# Reading an Interface on GreA, One Swap at a Time

The target is transcription elongation factor GreA from Candidatus Wolfebacteria.

Target sequence: MIKYYLTKERLEELKIELERLKKEARQEISERLKRAKEYGDLSENSEYSSAKDEQARVESRIIEIENVLRNAAIIKKSSARDSVQIGSSVELKKNNQILKYTIVGSDEARPEANLISNESPLGRAFLGKKVGDIIEVTAPKGRAEYKIIKIE

Starting binder sequence: GMEERAEEAVEQVIAIAKEEKDEAKRDAKIKEALDQFMKQIETLDDKKEFIFAVHPLAKQRGGEPIPPALTLYLADQLYKVKEAEAAAQ

Here is the predicted structure of the unmutated complex.
């Protein structure tokens, strides 16, 4: 069983997408399938086949979202000024840049989406730190310093 | 758990897709095979667990396109399970 760690905002986005798929995409596909069947006993299979492929893609996304919603754990933002935890979003200052990362479990890490693993060098360095802390991370490209500005 | 049954089901679907090239016969064999797995599952929660286990495994098997019939079967079964849950309240 796979657990998904989502913010409340992300969860709401998925619910909205699910509703749109169920109400809009299914109806459009049903009409496409009806029109394809009106060309006889499916003697023109290319349009029917294309509509079935689209149906499968829409239904696959619906199944995917429903599974996420069934197995989701909501990441709760700390209301007290606490240390960085799994599920925290951290605003950082590196040089003159503001960066934002969310610390997640290793199975959910997607660095290109700013979701970093709690087990990565960067994630491990941030865990347990507080606003104002300066963290040094050693990477193959050299040493980098980060200052935590905000924990959400 | 349903993970072992899900792997068996996906393996059977892949085998059917490799063996049967006629789309109508292939899809019928896939439905029949999956019906046998679903009949052996007693609870609605376990049926949902099976569906949610099969779906990502089918997507992970790269190389050959998985027939749309598999995804459409899972969608139909999930709908029926959810209707049955609503009626049981």
């Amino acid at each position: 069983m796979i657990k998904y760690y989502l913010t409340k905002e992300r969860l709401e986005e998925l619910k909205i997408e699910l509703e749109r798929l169920k109400k809009e995409a299914r109806q459009e596909i049903s009409e496409r399938l009806k029109r394809a069947k009106e060309y006889g006993d499916l003697s023109e299979n290319s349009e029917y086949s294309s509509a079935k492929d689209e149906q499968a893609r829409v239904e696959s996304r619906i199944i995917e979202i429903e599974n996420v919603l069934r197995n989701a754990a909501i990441i709760k933002k700390s209301s007290a000024r606490d240390s960085v935890q799994i599920g925290s979003s951290v605003e950082l200052k590196k040089n003159n840049q503001i960066l934002k990362y969310t610390i997640v479990g290793s199975d959910e890490a997607r660095p290109e989406a700013n979701l970093i693993s709690n087990e990565s060098p960067l994630g491990r360095a941030f865990l347990g730190k507080k606003v104002g802390d300066i963290i040094e991370v050693t990477a193959p490209k050299g040493r980098a310093e980060y200052k935590i500005i905000k924990i959400e | 758990g349903m993970e072992e049954r899900a792997e068996e089901a996906v393996e059977q679907v892949i085998a059917i897709a490799k063996e049967e090239k006629d789309e109508a016969k292939r899809d019928a064999k896939i439905k029949e095979a999956l019906d046998q797995f679903m009949k052996q599952i007693e609870t609605l929660d376990d049926k949902k667990e099976f569906i949610f286990a099969v779906h990502p495994l089918a997507k992970q098997r790269g190389g050959e396109p998985i027939p749309p019939a598999l995804t459409l079967y899972l969608a139909d079964q999930l709908y029926k399970v959810k209707e049955a849950e609503a009626a049981a309240q």

Every structure and every binding effect described here is a computed prediction; nothing has been measured in the laboratory.

## Phe52 to Tyr

On the matter of Phe52 to Tyr, predicted binding is unaffected. The residue sits on helix 3 of the binder, where the phenylalanine ring lies against the target's Ile63, Glu66, Asn67 and Arg70. Tyrosine keeps all four of those contacts and adds a hydrogen bond to the target's Glu66. The binder's Lys48, meanwhile, no longer sits close to the target's like-charged Arg70. The shared aromatic ring probably does most of the work here, with the extra hydroxyl adding little. The parent sequence, here still the starting design, keeps Phe52.

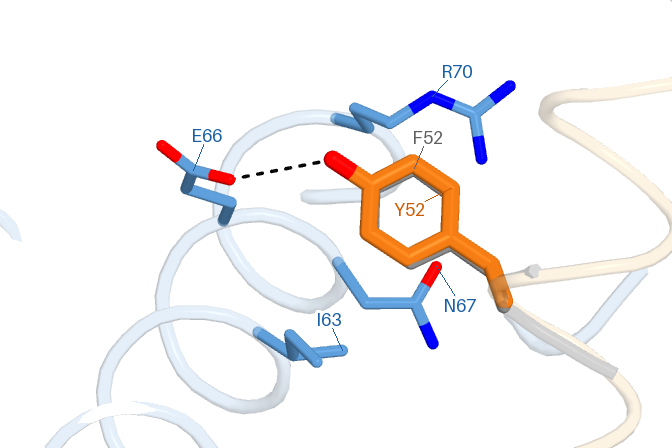
Phe52 to Tyr, with the old side chain in gray, the new one in orange and the target's Ile63, Glu66, Asn67 and Arg70 in blue. Each close-up shows one of several predicted models, with close polar atoms joined by dashes; a bond that most other predictions lack is treated as absent in the text.

## Leu72 to Trp

If we introduce Leu72 to Trp, what we will see is much looser predicted binding. Leu72 is on helix 4 of the binder and nestles against the target's Gln55 and Ala56. Tryptophan still lies along Gln55, gains a hydrogen bond to it and reaches the target's Lys52, but it gives up Ala56. The neighboring Thr71 of the binder loses its own contact with Ala56 as well. A plausible reading is that the large indole is too bulky for a spot that leucine fills neatly. Leu72 stays in the parent sequence.

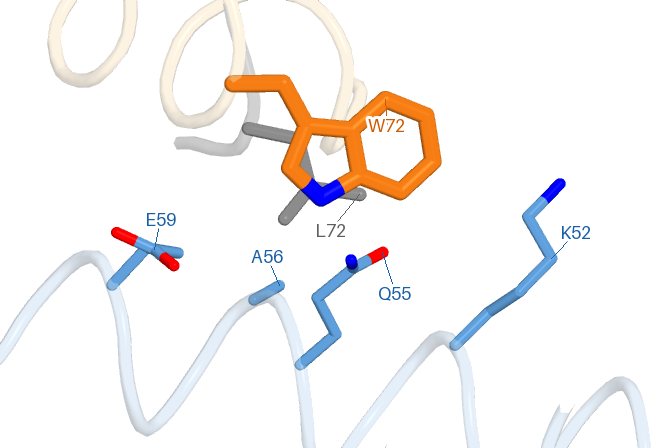
Leu72 to Trp, shown with the target's Lys52, Gln55, Ala56 and Glu59.

## Pro68 to Arg

With Pro68 to Arg in place, the binder is predicted to outbind the parent sequence by a plain margin. Position 68, on helix 4 of the binder, offers little at first: proline only grazes the target's Asp53 and Ala56. Arginine forms a salt bridge with Asp53, rests against the target's Lys52, and uses its side chain to hydrogen-bond to the backbone of the target's Ser49. The likely gain is charge pairing, a positive side chain meeting an acidic one where there was almost no contact before. Arg68 is carried forward into the parent sequence.

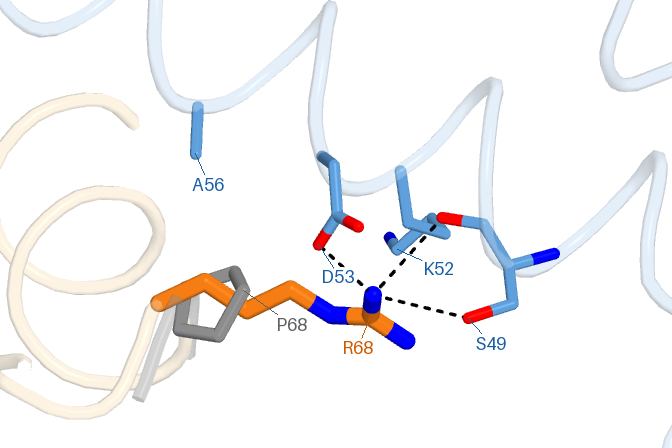
Pro68 to Arg, shown with the target's Ser49, Lys52, Asp53 and Ala56.

## Asp45 to Glu

Asp45 to Glu is worth a look, because it isn't predicted to move binding to the target. Asp45 lies on helix 3 of the binder and forms a salt bridge with the target's Arg70. Glutamate, one carbon longer, forms the same salt bridge. Elsewhere, the binder's Thr71 loses its contact with the target's Glu59, at no visible cost. Since both residues carry a negative charge, it seems that the charge matters more here than the length of the side chain. The parent sequence keeps Asp45.

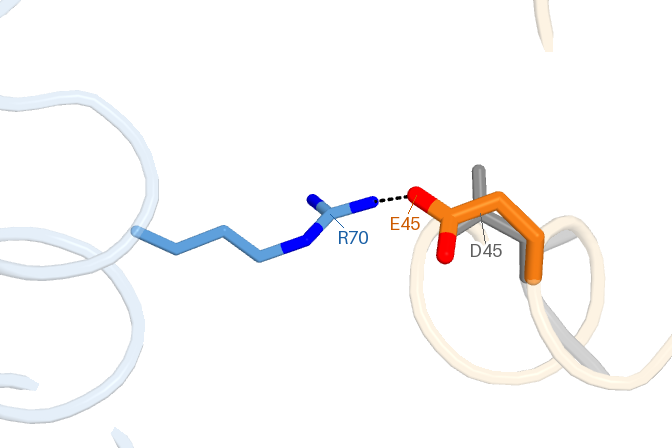
Asp45 to Glu, shown with the target's Arg70.

## Phe52 to Leu with Leu72 to Lys

On the matter of Phe52 to Leu combined with Leu72 to Lys, predicted binding suffers badly. Phe52, on helix 3, covers the target's Ile63, Glu66, Asn67 and Arg70; Leu72, on helix 4, covers Gln55, Ala56 and Glu59. In this candidate the model cannot settle on a placement for either new side chain, so there are no new contacts to compare. One swap removes an aromatic ring and the other puts a charge where an oily side chain was, and either could be to blame. The pair cannot be separated, and the parent sequence is unchanged.

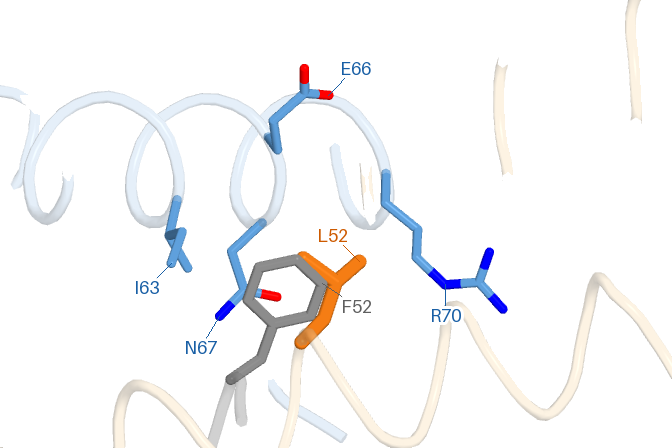
Phe52 to Leu, shown with the target's Ile63, Glu66, Asn67 and Arg70.

## Ala75 to Phe with Lys82 to Ile

If we introduce Ala75 to Phe together with Lys82 to Ile, what we will see is looser predicted binding. Both positions are on helix 4 of the binder. Ala75 touches the target's Glu59, while phenylalanine spreads over Arg26, Glu59, Ile62 and Ile63. Lys82 only skims the target's Glu66, while isoleucine rests on Arg70. The binder's Leu78 gains contact with Glu66, and its Leu72 loses Ala56. On balance the candidate touches more of the target yet is predicted to bind less well, and the contacts do not explain why. Neither swap is adopted.

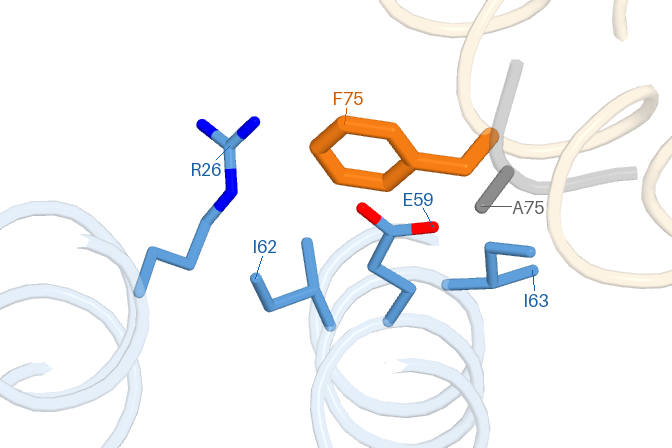
Ala75 to Phe, shown with the target's Arg26, Glu59, Ile62 and Ile63.

## Ala28 to Glu with Ala75 to Leu

With Ala28 to Glu and Ala75 to Leu in place, the binder is predicted to underperform the parent sequence by a wide margin. Ala28, on helix 2, has no steady contact with the target, whereas Ala75, on helix 4, lies against the target's Glu59. Neither new side chain is placed with any confidence, so the contacts cannot explain the drop. Leucine is much larger than alanine and may crowd position 75, but the swap at position 28 could equally contribute. Both alanines stay in the parent sequence.

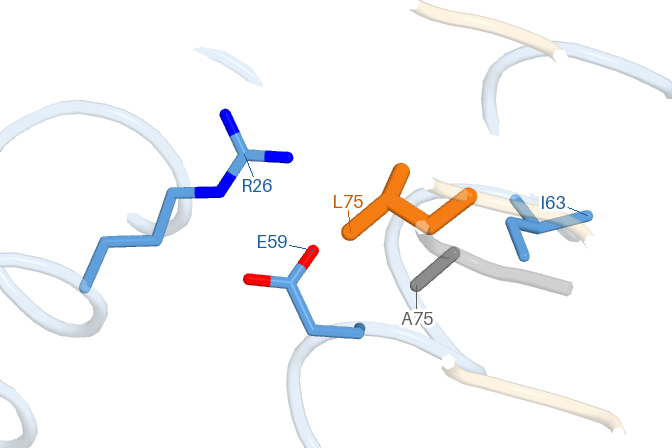
Ala75 to Leu, shown with the target's Arg26, Glu59 and Ile63.

## Leu78 to Asn

Leu78 to Asn is worth a look, because it is predicted to impair binding to the target severely. Leu78, on helix 4 of the binder, makes only light contact with the target's Ile63 and Glu66. Asparagine forms a hydrogen bond to Glu66 but no longer touches Ile63, while the binder's His55 gains contact with the target's Glu64. The probable problem is polarity: an amide is a poor partner for an oily isoleucine, and the new hydrogen bond does not seem to compensate. The parent sequence keeps Leu78.

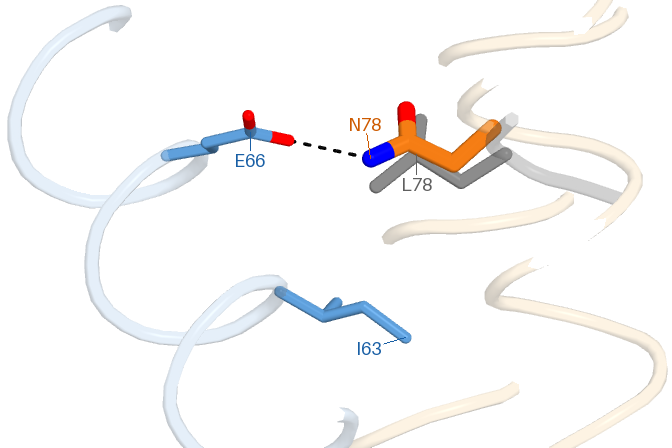
Leu78 to Asn, shown with the target's Ile63 and Glu66.

## Phe52 to Asn with Leu72 to Phe

On the matter of Phe52 to Asn combined with Leu72 to Phe, predicted binding suffers heavily. The candidate takes the ring away from helix 3, where it covers the target's Ile63, Glu66, Asn67 and Arg70, and places one on helix 4, where leucine meets Gln55, Ala56 and Glu59. The model finds no dependable position for either new side chain. Asparagine cannot replace the oily surface of phenylalanine, which may account for part of the loss, but the two effects remain entangled. The parent sequence stands.

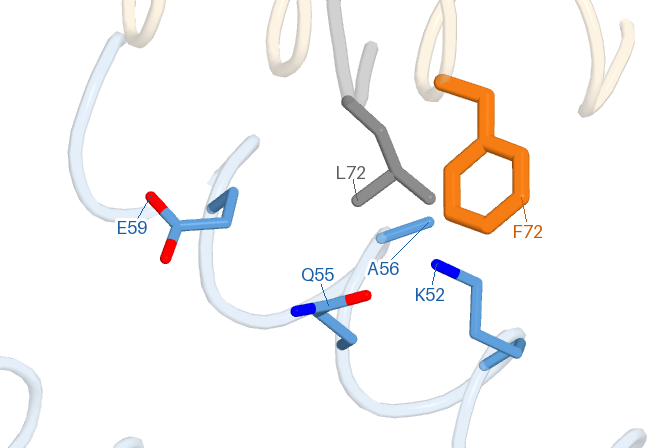
Leu72 to Phe, shown with the target's Lys52, Gln55, Ala56 and Glu59.

## Glu49 to Met

If we introduce Glu49 to Met, what we will see is steady predicted binding. Glu49 is on helix 3 of the binder and has only a glancing contact with the target's Arg70. Methionine's contact is just as slight, although the binder's His55 now also rests on the target's Glu64. Exchanging a negative charge for a neutral, oily side chain changes little, presumably because the position hardly engages the target either way. The parent sequence keeps Glu49.

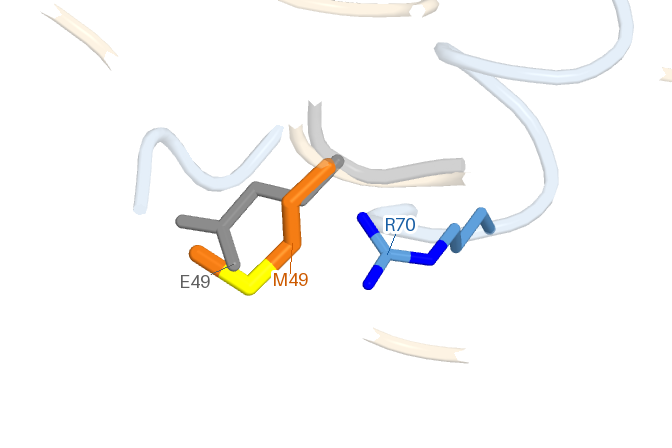
Glu49 to Met, shown with the target's Arg70.

## Thr71 to Asn

With Thr71 to Asn in place, the binder is predicted to fall far behind the parent sequence. Thr71, on helix 4, lies against the target's Ala56, Glu59 and Ser60. Asparagine keeps only Ser60, even as the binder's His55 picks up Glu64. Threonine carries a methyl group that asparagine lacks, and the more polar side chain may suit this closely packed spot less well. Thr71 stays in the parent sequence.

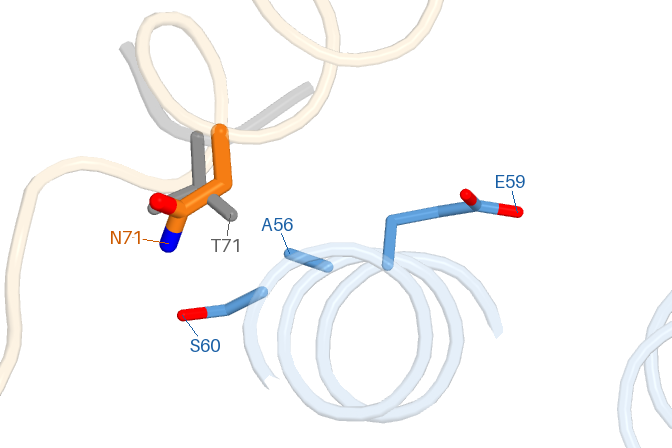
Thr71 to Asn, shown with the target's Ala56, Glu59 and Ser60.

## Leu72 to Asn

Leu72 to Asn is worth a look, because it is predicted to impair binding to the target strongly. On helix 4, the parent's leucine sits firmly against the target's Gln55, Ala56 and Glu59. Asparagine merely brushes those three and Lys52, and a new contact between the binder's His55 and the target's Glu64 does not make up for it. The likely cause is the loss of oily surface, since asparagine is smaller in reach and far more polar. The parent sequence keeps Leu72.

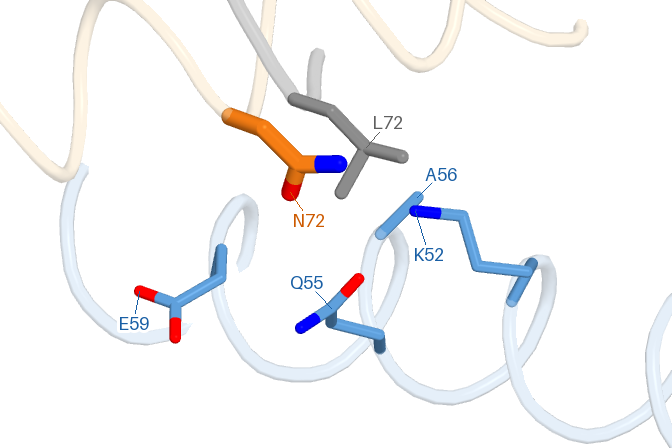
Leu72 to Asn, shown with the target's Lys52, Gln55, Ala56 and Glu59.

## Lys48 to Phe with Lys82 to Glu

On the matter of Lys48 to Phe combined with Lys82 to Glu, predicted binding improves plainly. On helix 3, Lys48 sits close to the target's Arg70, positive beside positive; phenylalanine lies against that arginine instead. On helix 4, Lys82 grazes the target's Glu66, and its glutamate replacement sits near that like charge. The binder's Leu78 now rests on Ile63 and Glu66, and His55 on Glu64. In exchange, Arg68 loses its hydrogen bond to Ser49, and Thr71 loses Ala56 and Glu59. Relief of the repulsion at Arg70 may help, though this candidate alone cannot divide the credit. Both swaps enter the parent sequence.

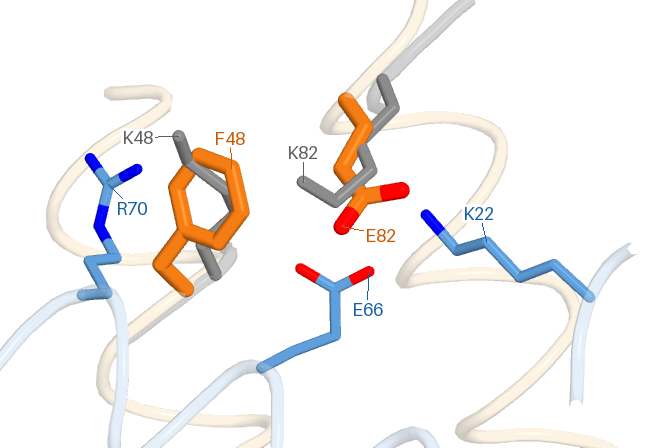
Lys48 to Phe and Lys82 to Glu, shown with the target's Lys22, Glu66 and Arg70.

## Glu82 to Lys

If we introduce Glu82 to Lys, what we will see is steady predicted binding. This swap restores the earlier lysine on helix 4 while Phe48 stays. Glu82 sits near the target's like-charged Glu66; lysine forms a salt bridge with Glu66 and packs against it, but comes close to the target's positive Lys22. Attraction and repulsion may roughly cancel. Because either residue serves equally well beside Phe48, the previous gain most likely came from position 48. The parent sequence keeps Glu82.

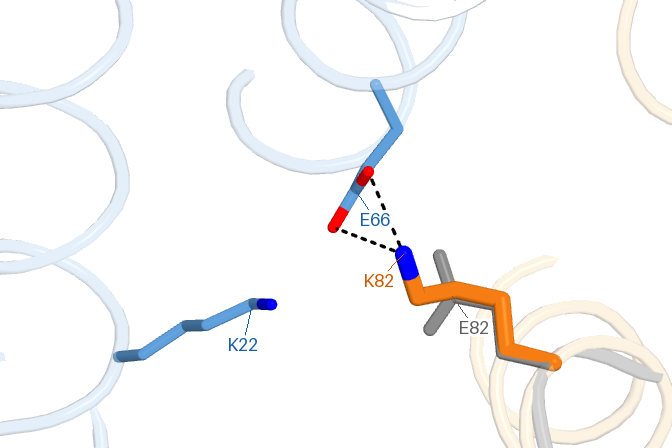
Glu82 to Lys, with the old binder laid onto the new pose and the target's Lys22 and Glu66 shown.

## His55 to Asn with Gln77 to Met

With His55 to Asn and Gln77 to Met in place, the binder is predicted to match the parent sequence. His55, on helix 3, hydrogen-bonds to the target's Ser60 and rests on Ser60, Ile63 and Glu64. Asparagine keeps the Ser60 and Ile63 contacts, adds a hydrogen bond to the backbone of Ser60, and gives up Glu64. Position 77, on helix 4, has no steady target contact before or after. The binder's Lys59 loses its salt bridge with Glu64, while Thr71 regains Ala56 and Glu59. Gains and losses may simply balance. The parent sequence keeps His55 and Gln77.

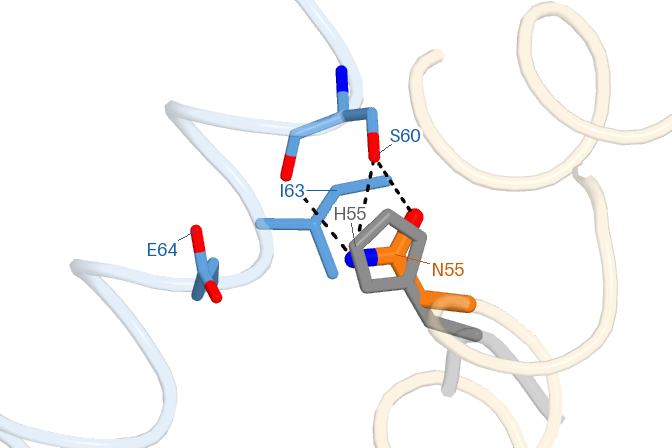
His55 to Asn, shown with the target's Ser60, Ile63 and Glu64.

## The best sequence

The best candidate carries Phe48, Arg68 and Glu82, and is predicted to bind far better than the starting design.

Best binder sequence: GMEERAEEAVEQVIAIAKEEKDEAKRDAKIKEALDQFMKQIETLDDKFEFIFAVHPLAKQRGGEPIPRALTLYLADQLYKVEEAEAAAQ

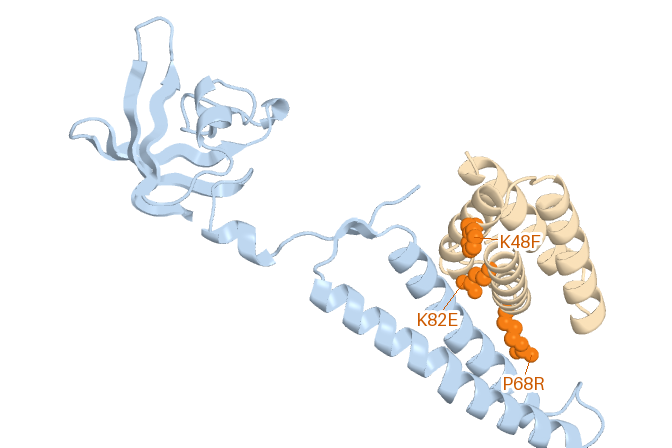
The whole complex, with the target in pale blue, the binder in pale orange and the side chains that differ from the start as orange spheres.

## What this target wants from a binder

The predictions favor a compact, oily helix 4 against the stretch of the target from Gln55 to Ile63. Position 72 wants leucine: tryptophan and asparagine each fail there alone, and lysine and phenylalanine fail in pairs. Position 78 also favors leucine over asparagine, and position 71 threonine over asparagine. Alanine looks safest at position 75, although larger residues were tried there only alongside other swaps.

Charge pays when it finds its opposite. Arginine at 68 meets the target's Asp53, and an acid at 45, short or long, meets Arg70. That same Arg70 favors an aromatic ring over a lysine at position 48. Position 52 accepts phenylalanine or tyrosine; leucine and asparagine appear only in failing pairs, so their own effect is unsettled.

Other positions are more forgiving. Position 49 tolerates glutamate or methionine, position 82 glutamate or lysine, and position 55 histidine or, alongside a swap at 77, asparagine. What the predictions advise against is polar or bulky replacements at Leu72, asparagine at Thr71 or Leu78, and counting contacts as proof: several candidates gain new ones and are still predicted to bind worse.